The starting design is a nanobody that sits against helices, a strand and nearby loops of a DUF4440 domain-containing protein from Streptomyces. All structures and effects described here are computed, and none has been confirmed by experiment.

Target: MCRPAPLEDAVTSDGESQVDTDREPDAVRAAVEGELRLMDPAVRSSRAEVVRLLDPEFTEVGASGRRHTYAEMIAELHDHPGSSVDGPVYEPSDITGVLLAPNLVHLTYETLFDGRRALRSSLWRKQDDHTGWRMYYHQGTPTS

Starting design: EVQLVESGGGLVQAGGSLRLSCVASGITNLGGWMAWYRQPPGNERDWVATIYEGYITYADSVKGRFTVSRDNAKNTLYLQMNSLEPEDTATYYCWDQARKIWGQGTLVTVSS

The two are predicted to dock like this:
């Protein structure tokens, strides 16, 4: 029988009000941080940021049922939903991550976007220690 | 009416530090997703940092120099800015993503 890894290494006793998640594996934290950046309008409209965060083999199925590839995401940056603070923006909740393998994290969460809710599933893959974590797959499912 | 009010801006010499505050009024708490943006004089608005719950991300240009924190009891978001450079000169805004509201801004001027 195996116990989950001990939580230790977390940021402790910093005396100041700072939001922290102190029991989360580093890999899962990195994937969640990347996911949140990809929902930020400024990042979603930045070629440099998107190239850093997407796996070259990236694919997705959006909540609308449409499929997108890495090349399509890069080519259409400014036309993507949520790429402007003046328009609708994603609001995530209930983000949960699981390290499925040393180089693979699975995230699940819910979003509210323009009055619509969707359940989200993403796979983040680490290609090597220098490249870091990149989104390999994303799928949105409307909730009704 | 809900407002976000930034403060703590001012004139500082390069290498110095400032701490900005963003206080919500008319509501009891900040949203779960908050961000700092800045607008240099005569330029477009740039993203600085985002905080969602316990997750914080930074623009490459400020990583290692700026730190975001929040105090839910005081309904306040902070931006600690260290090792300031002239290119950090801008009006700094906080943003509540869920409510889609901007603060009024606080001017930071970094002199060489």
């Amino acid at each position: 029988m195996c116990r989950p890894a001990p939580l230790e290494d977390a940021v402790t006793s910093d005396g100041e009000s700072q939001v922290d998640t102190d029991r989360e594996p580093d890999a899962v934290r990195a994937a969640v941080e990347g996911e949140l950046r990809l929902m930020d309008p400024a990042v979603r409209s930045s070629r440099a940021e998107v190239v850093r965060l997407l796996d070259p083999e990236f694919t997705e199925v959006g909540a609308s049922g449409r499929r997108h590839t890495y090349a399509e995401m890069i080519a259409e940056l400014h036309d993507h939903p949520g790429s402007s603070v003046d328009g609708p923006v994603y609001e995530p909740s209930d983000i949960t991550g699981v390290l499925l393998a040393p180089n693979l994290v699975h995230l699940t969460y819910e979003t509210l976007f323009d009055g619509r809710r969707a359940l989200r599933s993403s796979l983040w893959r680490k290609q090597d220690d220098h490249t870091g974590w990149r989104m390999y797959y994303h799928q949105g499912t409307p909730t009704s | 009416e809900v407002q976000l009010v930034e403060s703590g801006g001012g004139l500082v010499q390069a290498g110095g530090s400032l701490r900005l505050s963003c206080v919500a009024s008319g509501i009891t708490n900040l949203g779960g997703w908050m961000a700092w943006y800045r607008q240099p004089p005569g330029n477009e608005r740039d993203w600085v940092a985002t905080i969602y719950e316990g997750y914080i991300t930074y623009a490459d240009s400020v990583k290692g120099r700026f730190t975001v924190s929040r105090d839910n009891a005081k309904n306040t978001l902070y931006l600690q800015m260290n090792s300031l450079e002239p290119e950090d000169t801008a009006t700094y805004y906080c943003w509540d993503q869920a409510r889609k509201i901007w603060g009024q801004g606080t001017l930071v001027t970094v002199s060489s």

Numbering is sequential along each chain, not by an antibody scheme. The binder's Trp33 in CDR1 and Tyr52 in CDR2 share a hydrophobic patch around target Leu36 and Pro92, while its Tyr55 and Thr57 lie along a target helix. Binder Tyr37, Trp47 and Thr50 hydrogen-bond to target Asp40, and CDR3 meets the target loop from Gly87 to Tyr90. Each variant is built from and compared with the working design, the best so far.

The first swap, p.Glu53Gly, removes a CDR2 side chain that has no steady target contact. The variant is a far poorer predicted binder and cannot be placed reliably on the target. Contacts do not explain this, although glycine may loosen the loop.

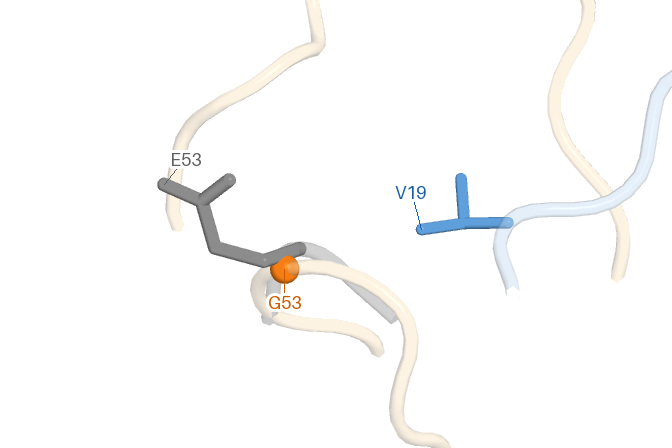
The p.Glu53Gly variant laid onto the earlier pose near target Val19, with the old side chain gray, the new residue orange and the target blue. Dashes in these pictures mark polar contacts in a single prediction; the description keeps to bonds found in a majority of the models.

Next, p.Tyr52Ser, p.Tyr55Ser and p.Tyr58Asp are combined in CDR2. Tyr52 rests on target Leu36, Pro92 and Ile95; Tyr55 lines the helix and hydrogen-bonds to target Glu24; Tyr58 only grazes target Arg37. The combination underperforms badly in silico, with no dependable pose. Lost aromatic packing is a likely cause, though the swaps cannot be separated.

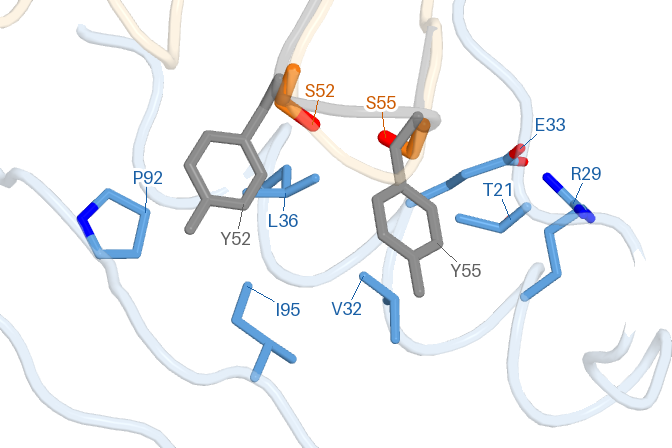
The p.Tyr55Ser and p.Tyr52Ser swaps laid onto the earlier pose, with target residues including Val32, Leu36, Pro92 and Ile95.

With p.Tyr58Phe, the tyrosine that skims target Arg37 loses just its hydroxyl. This is expected to reduce affinity, and the binding mode becomes uncertain. So marginal a contact does not account for the result.

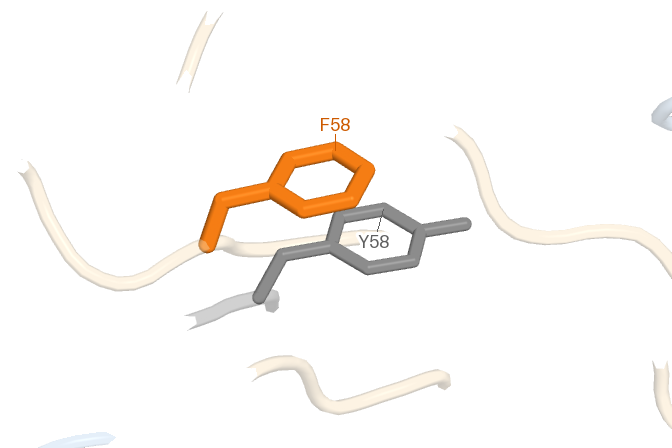
The p.Tyr58Phe swap, with no target residue close enough to draw.

The swap p.Gly54Ile puts a branched side chain on a CDR2 glycine that lightly touches target Arg29. It is expected to reduce affinity sharply. No clear pose emerges, perhaps because isoleucine tolerates few backbone conformations and distorts the loop.

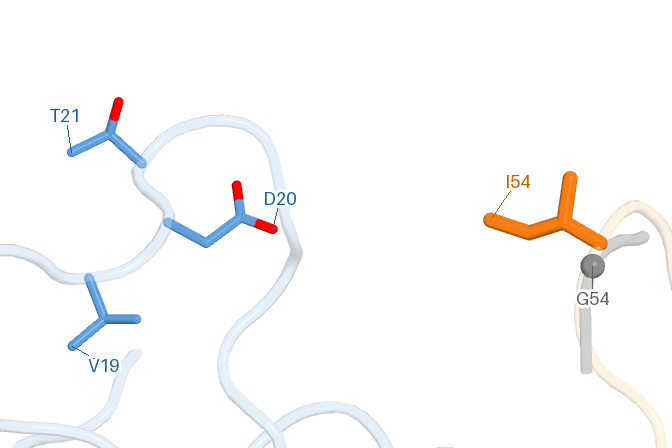
The p.Gly54Ile swap near target Val19, Asp20 and Thr21.

In p.Tyr52Asp, a short acid replaces the tyrosine that covers target Leu36, Pro92 and Ile95 and hydrogen-bonds to the Pro92 backbone. The result is a much poorer predicted binder with no reliable placement. Aspartate probably cannot fill this hydrophobic patch, and its charge would be costly to bury there.

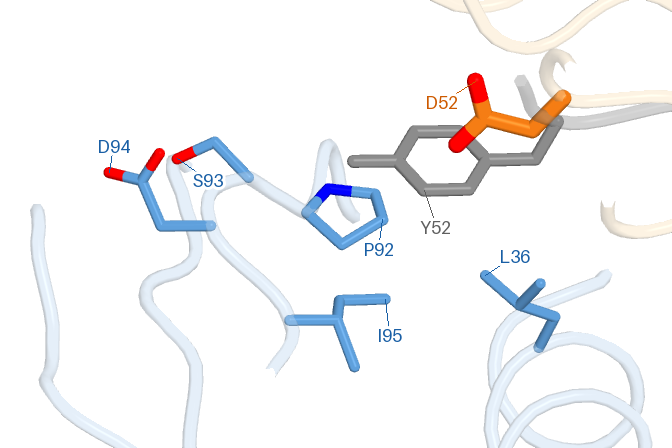
The p.Tyr52Asp variant laid onto the earlier pose beside target Leu36 and Pro92 through Ile95.

In CDR1, p.Gly32Arg adds a long, positive side chain where glycine makes no consistent contact. This variant far outperforms the start in silico and becomes the working design. Arg32 hydrogen-bonds to the backbone of target Pro92, while binder Trp95 and Ala98 now pack against target Val85 and Glu91, respectively. Arginine's reach plausibly anchors CDR1 to the strand and helps seat CDR3.

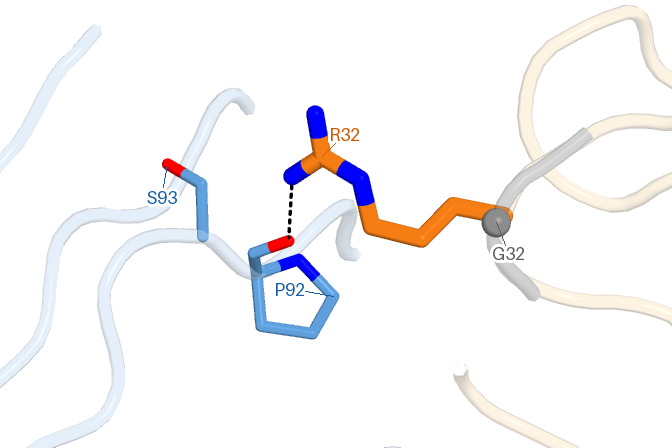
The p.Gly32Arg swap beside target Pro92 and Ser93.

On that background, p.Thr50Asn alters a CDR2 residue that hydrogen-bonds to target Asp40. The variant is a poorer predicted binder. Asn50 also bonds to Asp40, so the contacts leave the difference unexplained; the more compact threonine may simply fit better.

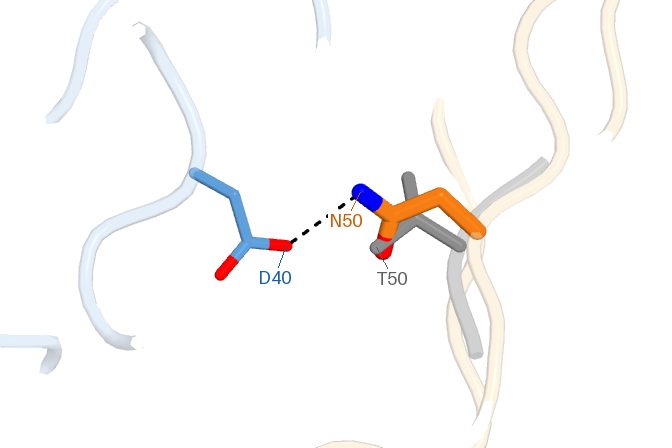
The p.Thr50Asn swap beside target Asp40.

Another variant joins p.Thr57Ile in CDR2 with p.Gln97Tyr and p.Lys100Arg in CDR3. Thr57 lies against target Glu33 and Arg37. Gln97 and Lys100 both touch target Val89 and hydrogen-bond to the target backbone at Tyr90 and Gly87, respectively. Together the swaps are expected to enhance affinity, and all three are carried forward. Ile57 adds target Leu36 to its contacts, Tyr97 turns to target Asp40 and Pro41 and hydrogen-bonds to the former, and Arg100 keeps the Gly87 bond while also packing there. Binder Trp47 and Thr50 lose their Asp40 bonds, and Trp33 exchanges target Leu36 for Val89. The new packing and hydrogen bond may outweigh these losses, but no single swap can be credited.

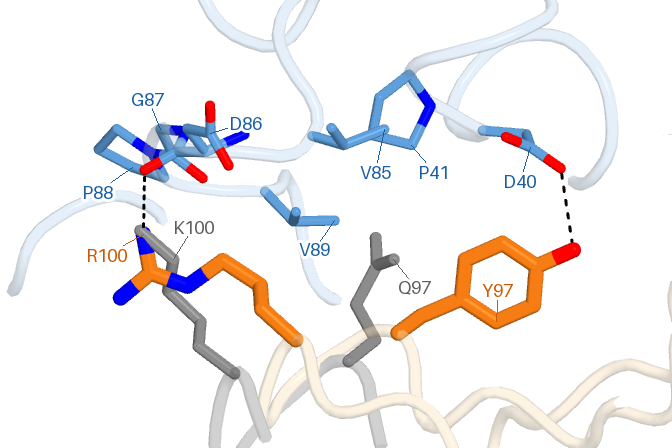
The p.Lys100Arg and p.Gln97Tyr swaps with target Asp40, Pro41 and Val85 through Val89.

The swap p.Tyr55Arg replaces the CDR2 tyrosine that hydrogen-bonds to target Glu24 and lies over Val32 and Leu36. It underperforms the working design in silico. Arg55 forms a salt bridge with Glu24 and touches target Thr21 and Val32, but not Leu36. The charge pair apparently does not repay the loss of a ring against the helix.

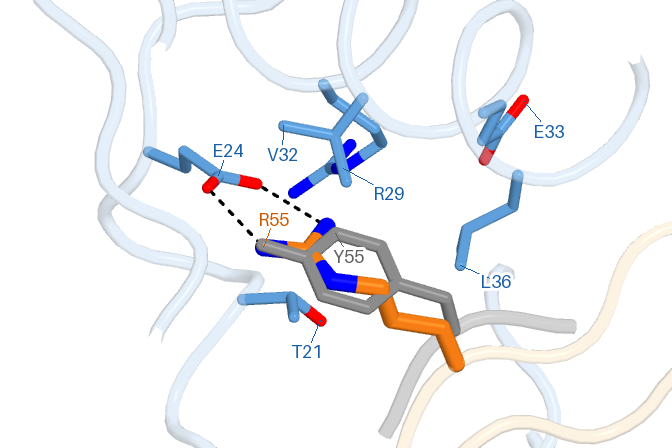
The p.Tyr55Arg swap among target residues including Thr21, Glu24, Val32 and Leu36.

With p.Trp33Leu, leucine takes the place of the CDR1 tryptophan that spans target Met39, Val89, Tyr90 and Pro92. A far poorer predicted binder results, without a well-defined pose. Although hydrophobic, leucine is probably too small to bridge helix, loop and strand.

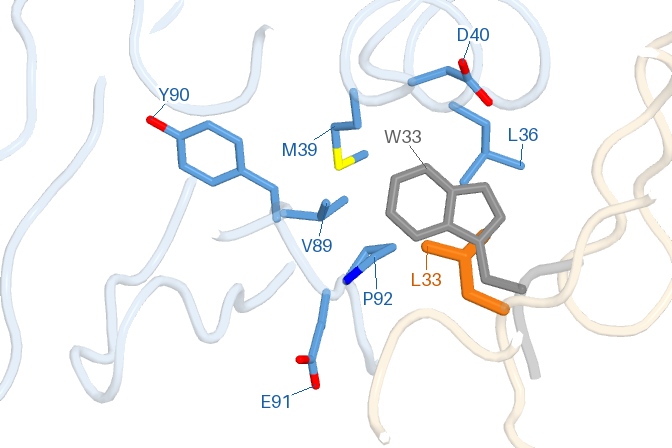
The p.Trp33Leu swap with target Leu36, Met39, Asp40 and Val89 through Pro92.

The swaps p.Thr50Arg, p.Tyr55Leu and p.Ile57Glu then come together in CDR2. Thr50 now only brushes target Arg37 and Asp40, Tyr55 engages target Glu24, Val32 and Leu36, and Ile57 covers target Glu33, Leu36 and Arg37. The set is expected to reduce affinity greatly, and no trustworthy pose is found. Crowding by arginine, loss of the ring and repulsion between Glu57 and target Glu33 could each contribute.

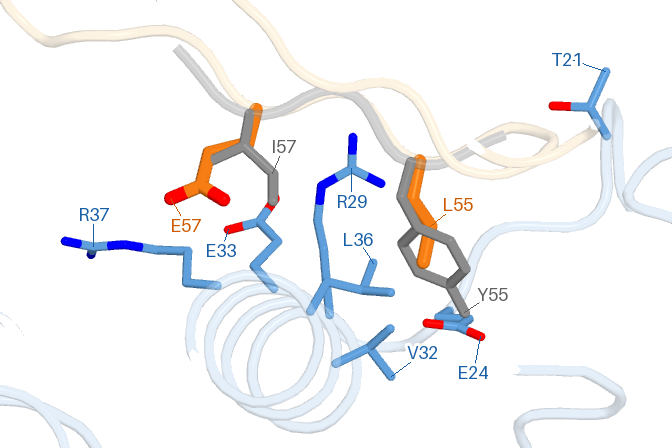
The p.Tyr55Leu and p.Ile57Glu swaps with target residues including Glu24, Glu33, Leu36 and Arg37.

A further variant carries p.Ile57Leu, p.Trp95Phe and p.Tyr97Leu. Ile57 sits on the helix, Trp95 in CDR3 now scarcely reaches target Val85, and Tyr97 engages target Asp40 and Pro41. In silico, it underperforms by a wide margin. Leu57 keeps target Glu33 and Arg37 but loses Leu36, Phe95 has no steady contact, and Leu97 merely grazes target Asp40 and Val89. Binder Arg32 regains a backbone hydrogen bond to target Pro92 that had lapsed. The missing Asp40 bond and Leu36 contact are plausible causes, though neither is isolated.

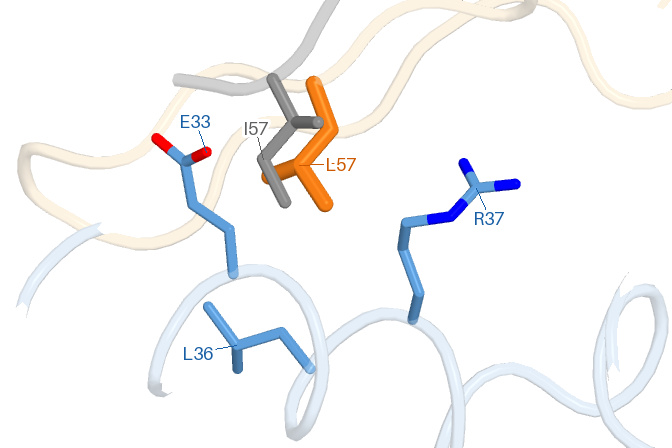
The p.Ile57Leu swap beside target Glu33, Leu36 and Arg37.

Alone, p.Trp95Leu shrinks the CDR3 residue at the edge of target Val85. The variant is a better predicted binder and becomes the working design. Leu95 has no steady target contact, so direct interactions do not explain the gain. A smaller side chain may let CDR3 settle more comfortably.

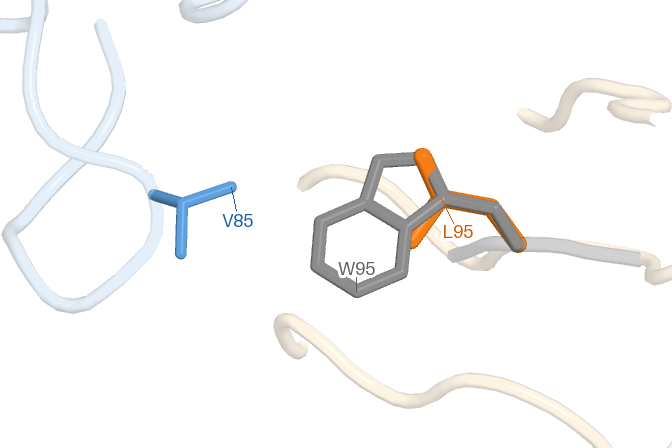
The p.Trp95Leu swap near target Val85.

The swap p.Gly54Asn revisits the CDR2 glycine that brushes target Arg29. Predicted affinity is essentially unchanged, and the working design keeps glycine. Asn54 makes the same faint contact. Unlike isoleucine, asparagine readily adopts glycine-like turn conformations, which may be why it is tolerated.

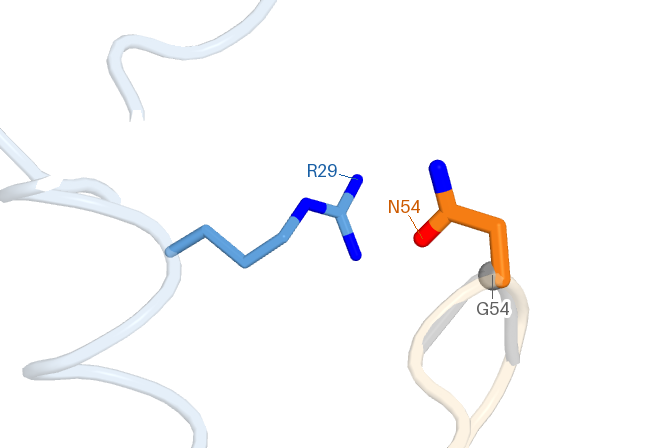
The p.Gly54Asn swap near target Arg29.

In p.Thr50His, a ring replaces the CDR2 threonine, whose only remaining contact is a slight one with target Arg37. This variant is a much poorer predicted binder. His50 packs against target Leu36 and hydrogen-bonds to Asp40, and binder Trp33 and Tyr97 gain contacts too. However, Arg32 loses the salt bridge to target Glu91 and the packing against Ser93 that it has in the working design, and Trp33 leaves target Tyr90. The larger residue may push the binder away from the strand, consistent with asparagine and the arginine-containing variant also doing worse than threonine here.

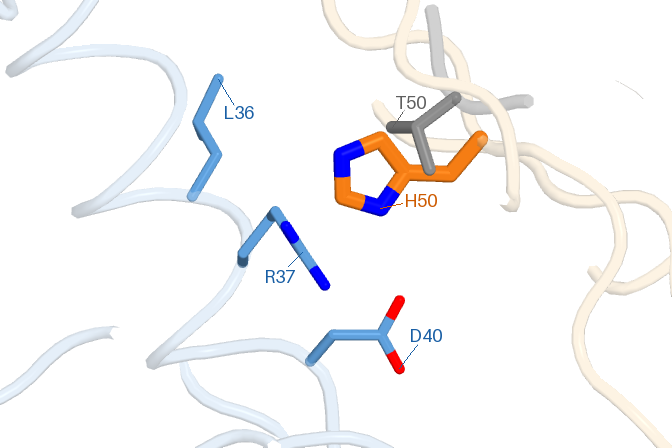
The p.Thr50His swap with target Leu36, Arg37 and Asp40.

The best design overall carries p.Gly32Arg, p.Thr57Ile, p.Trp95Leu, p.Gln97Tyr and p.Lys100Arg. It is a far better predicted binder than the start, and its interface is modelled with confidence.

Final design: EVQLVESGGGLVQAGGSLRLSCVASGITNLGRWMAWYRQPPGNERDWVATIYEGYIIYADSVKGRFTVSRDNAKNTLYLQMNSLEPEDTATYYCLDYARRIWGQGTLVTVSS

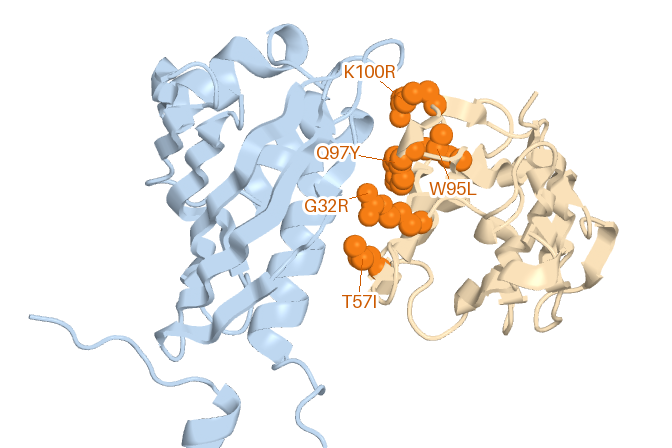
The whole final complex, with the target pale blue, the binder pale orange and side chains that differ from the start as orange spheres.

Against this target, the predictions favor an aromatic core in the binder: Trp33 across target Met39 and Val89 through Pro92, Tyr52 on target Leu36, Pro92 and Ile95, and Tyr55 along the helix with a hydrogen bond to target Glu24. They strongly favor arginine over glycine at binder position 32, where it reaches the target strand at Glu91 to Ser93. Hydrophobic Ile57 on the helix, Tyr97 joining Tyr37 in bonding to target Asp40, and Arg100 are supported only as a group. Binder position 50 does best with compact threonine, 54 with glycine or asparagine, and 95 with leucine. The predictions disfavor shrinking or charging the core aromatics, enlarging position 50, or placing isoleucine at 54. They also favor keeping binder Glu53 and Tyr58, even though these make little or no contact with the target.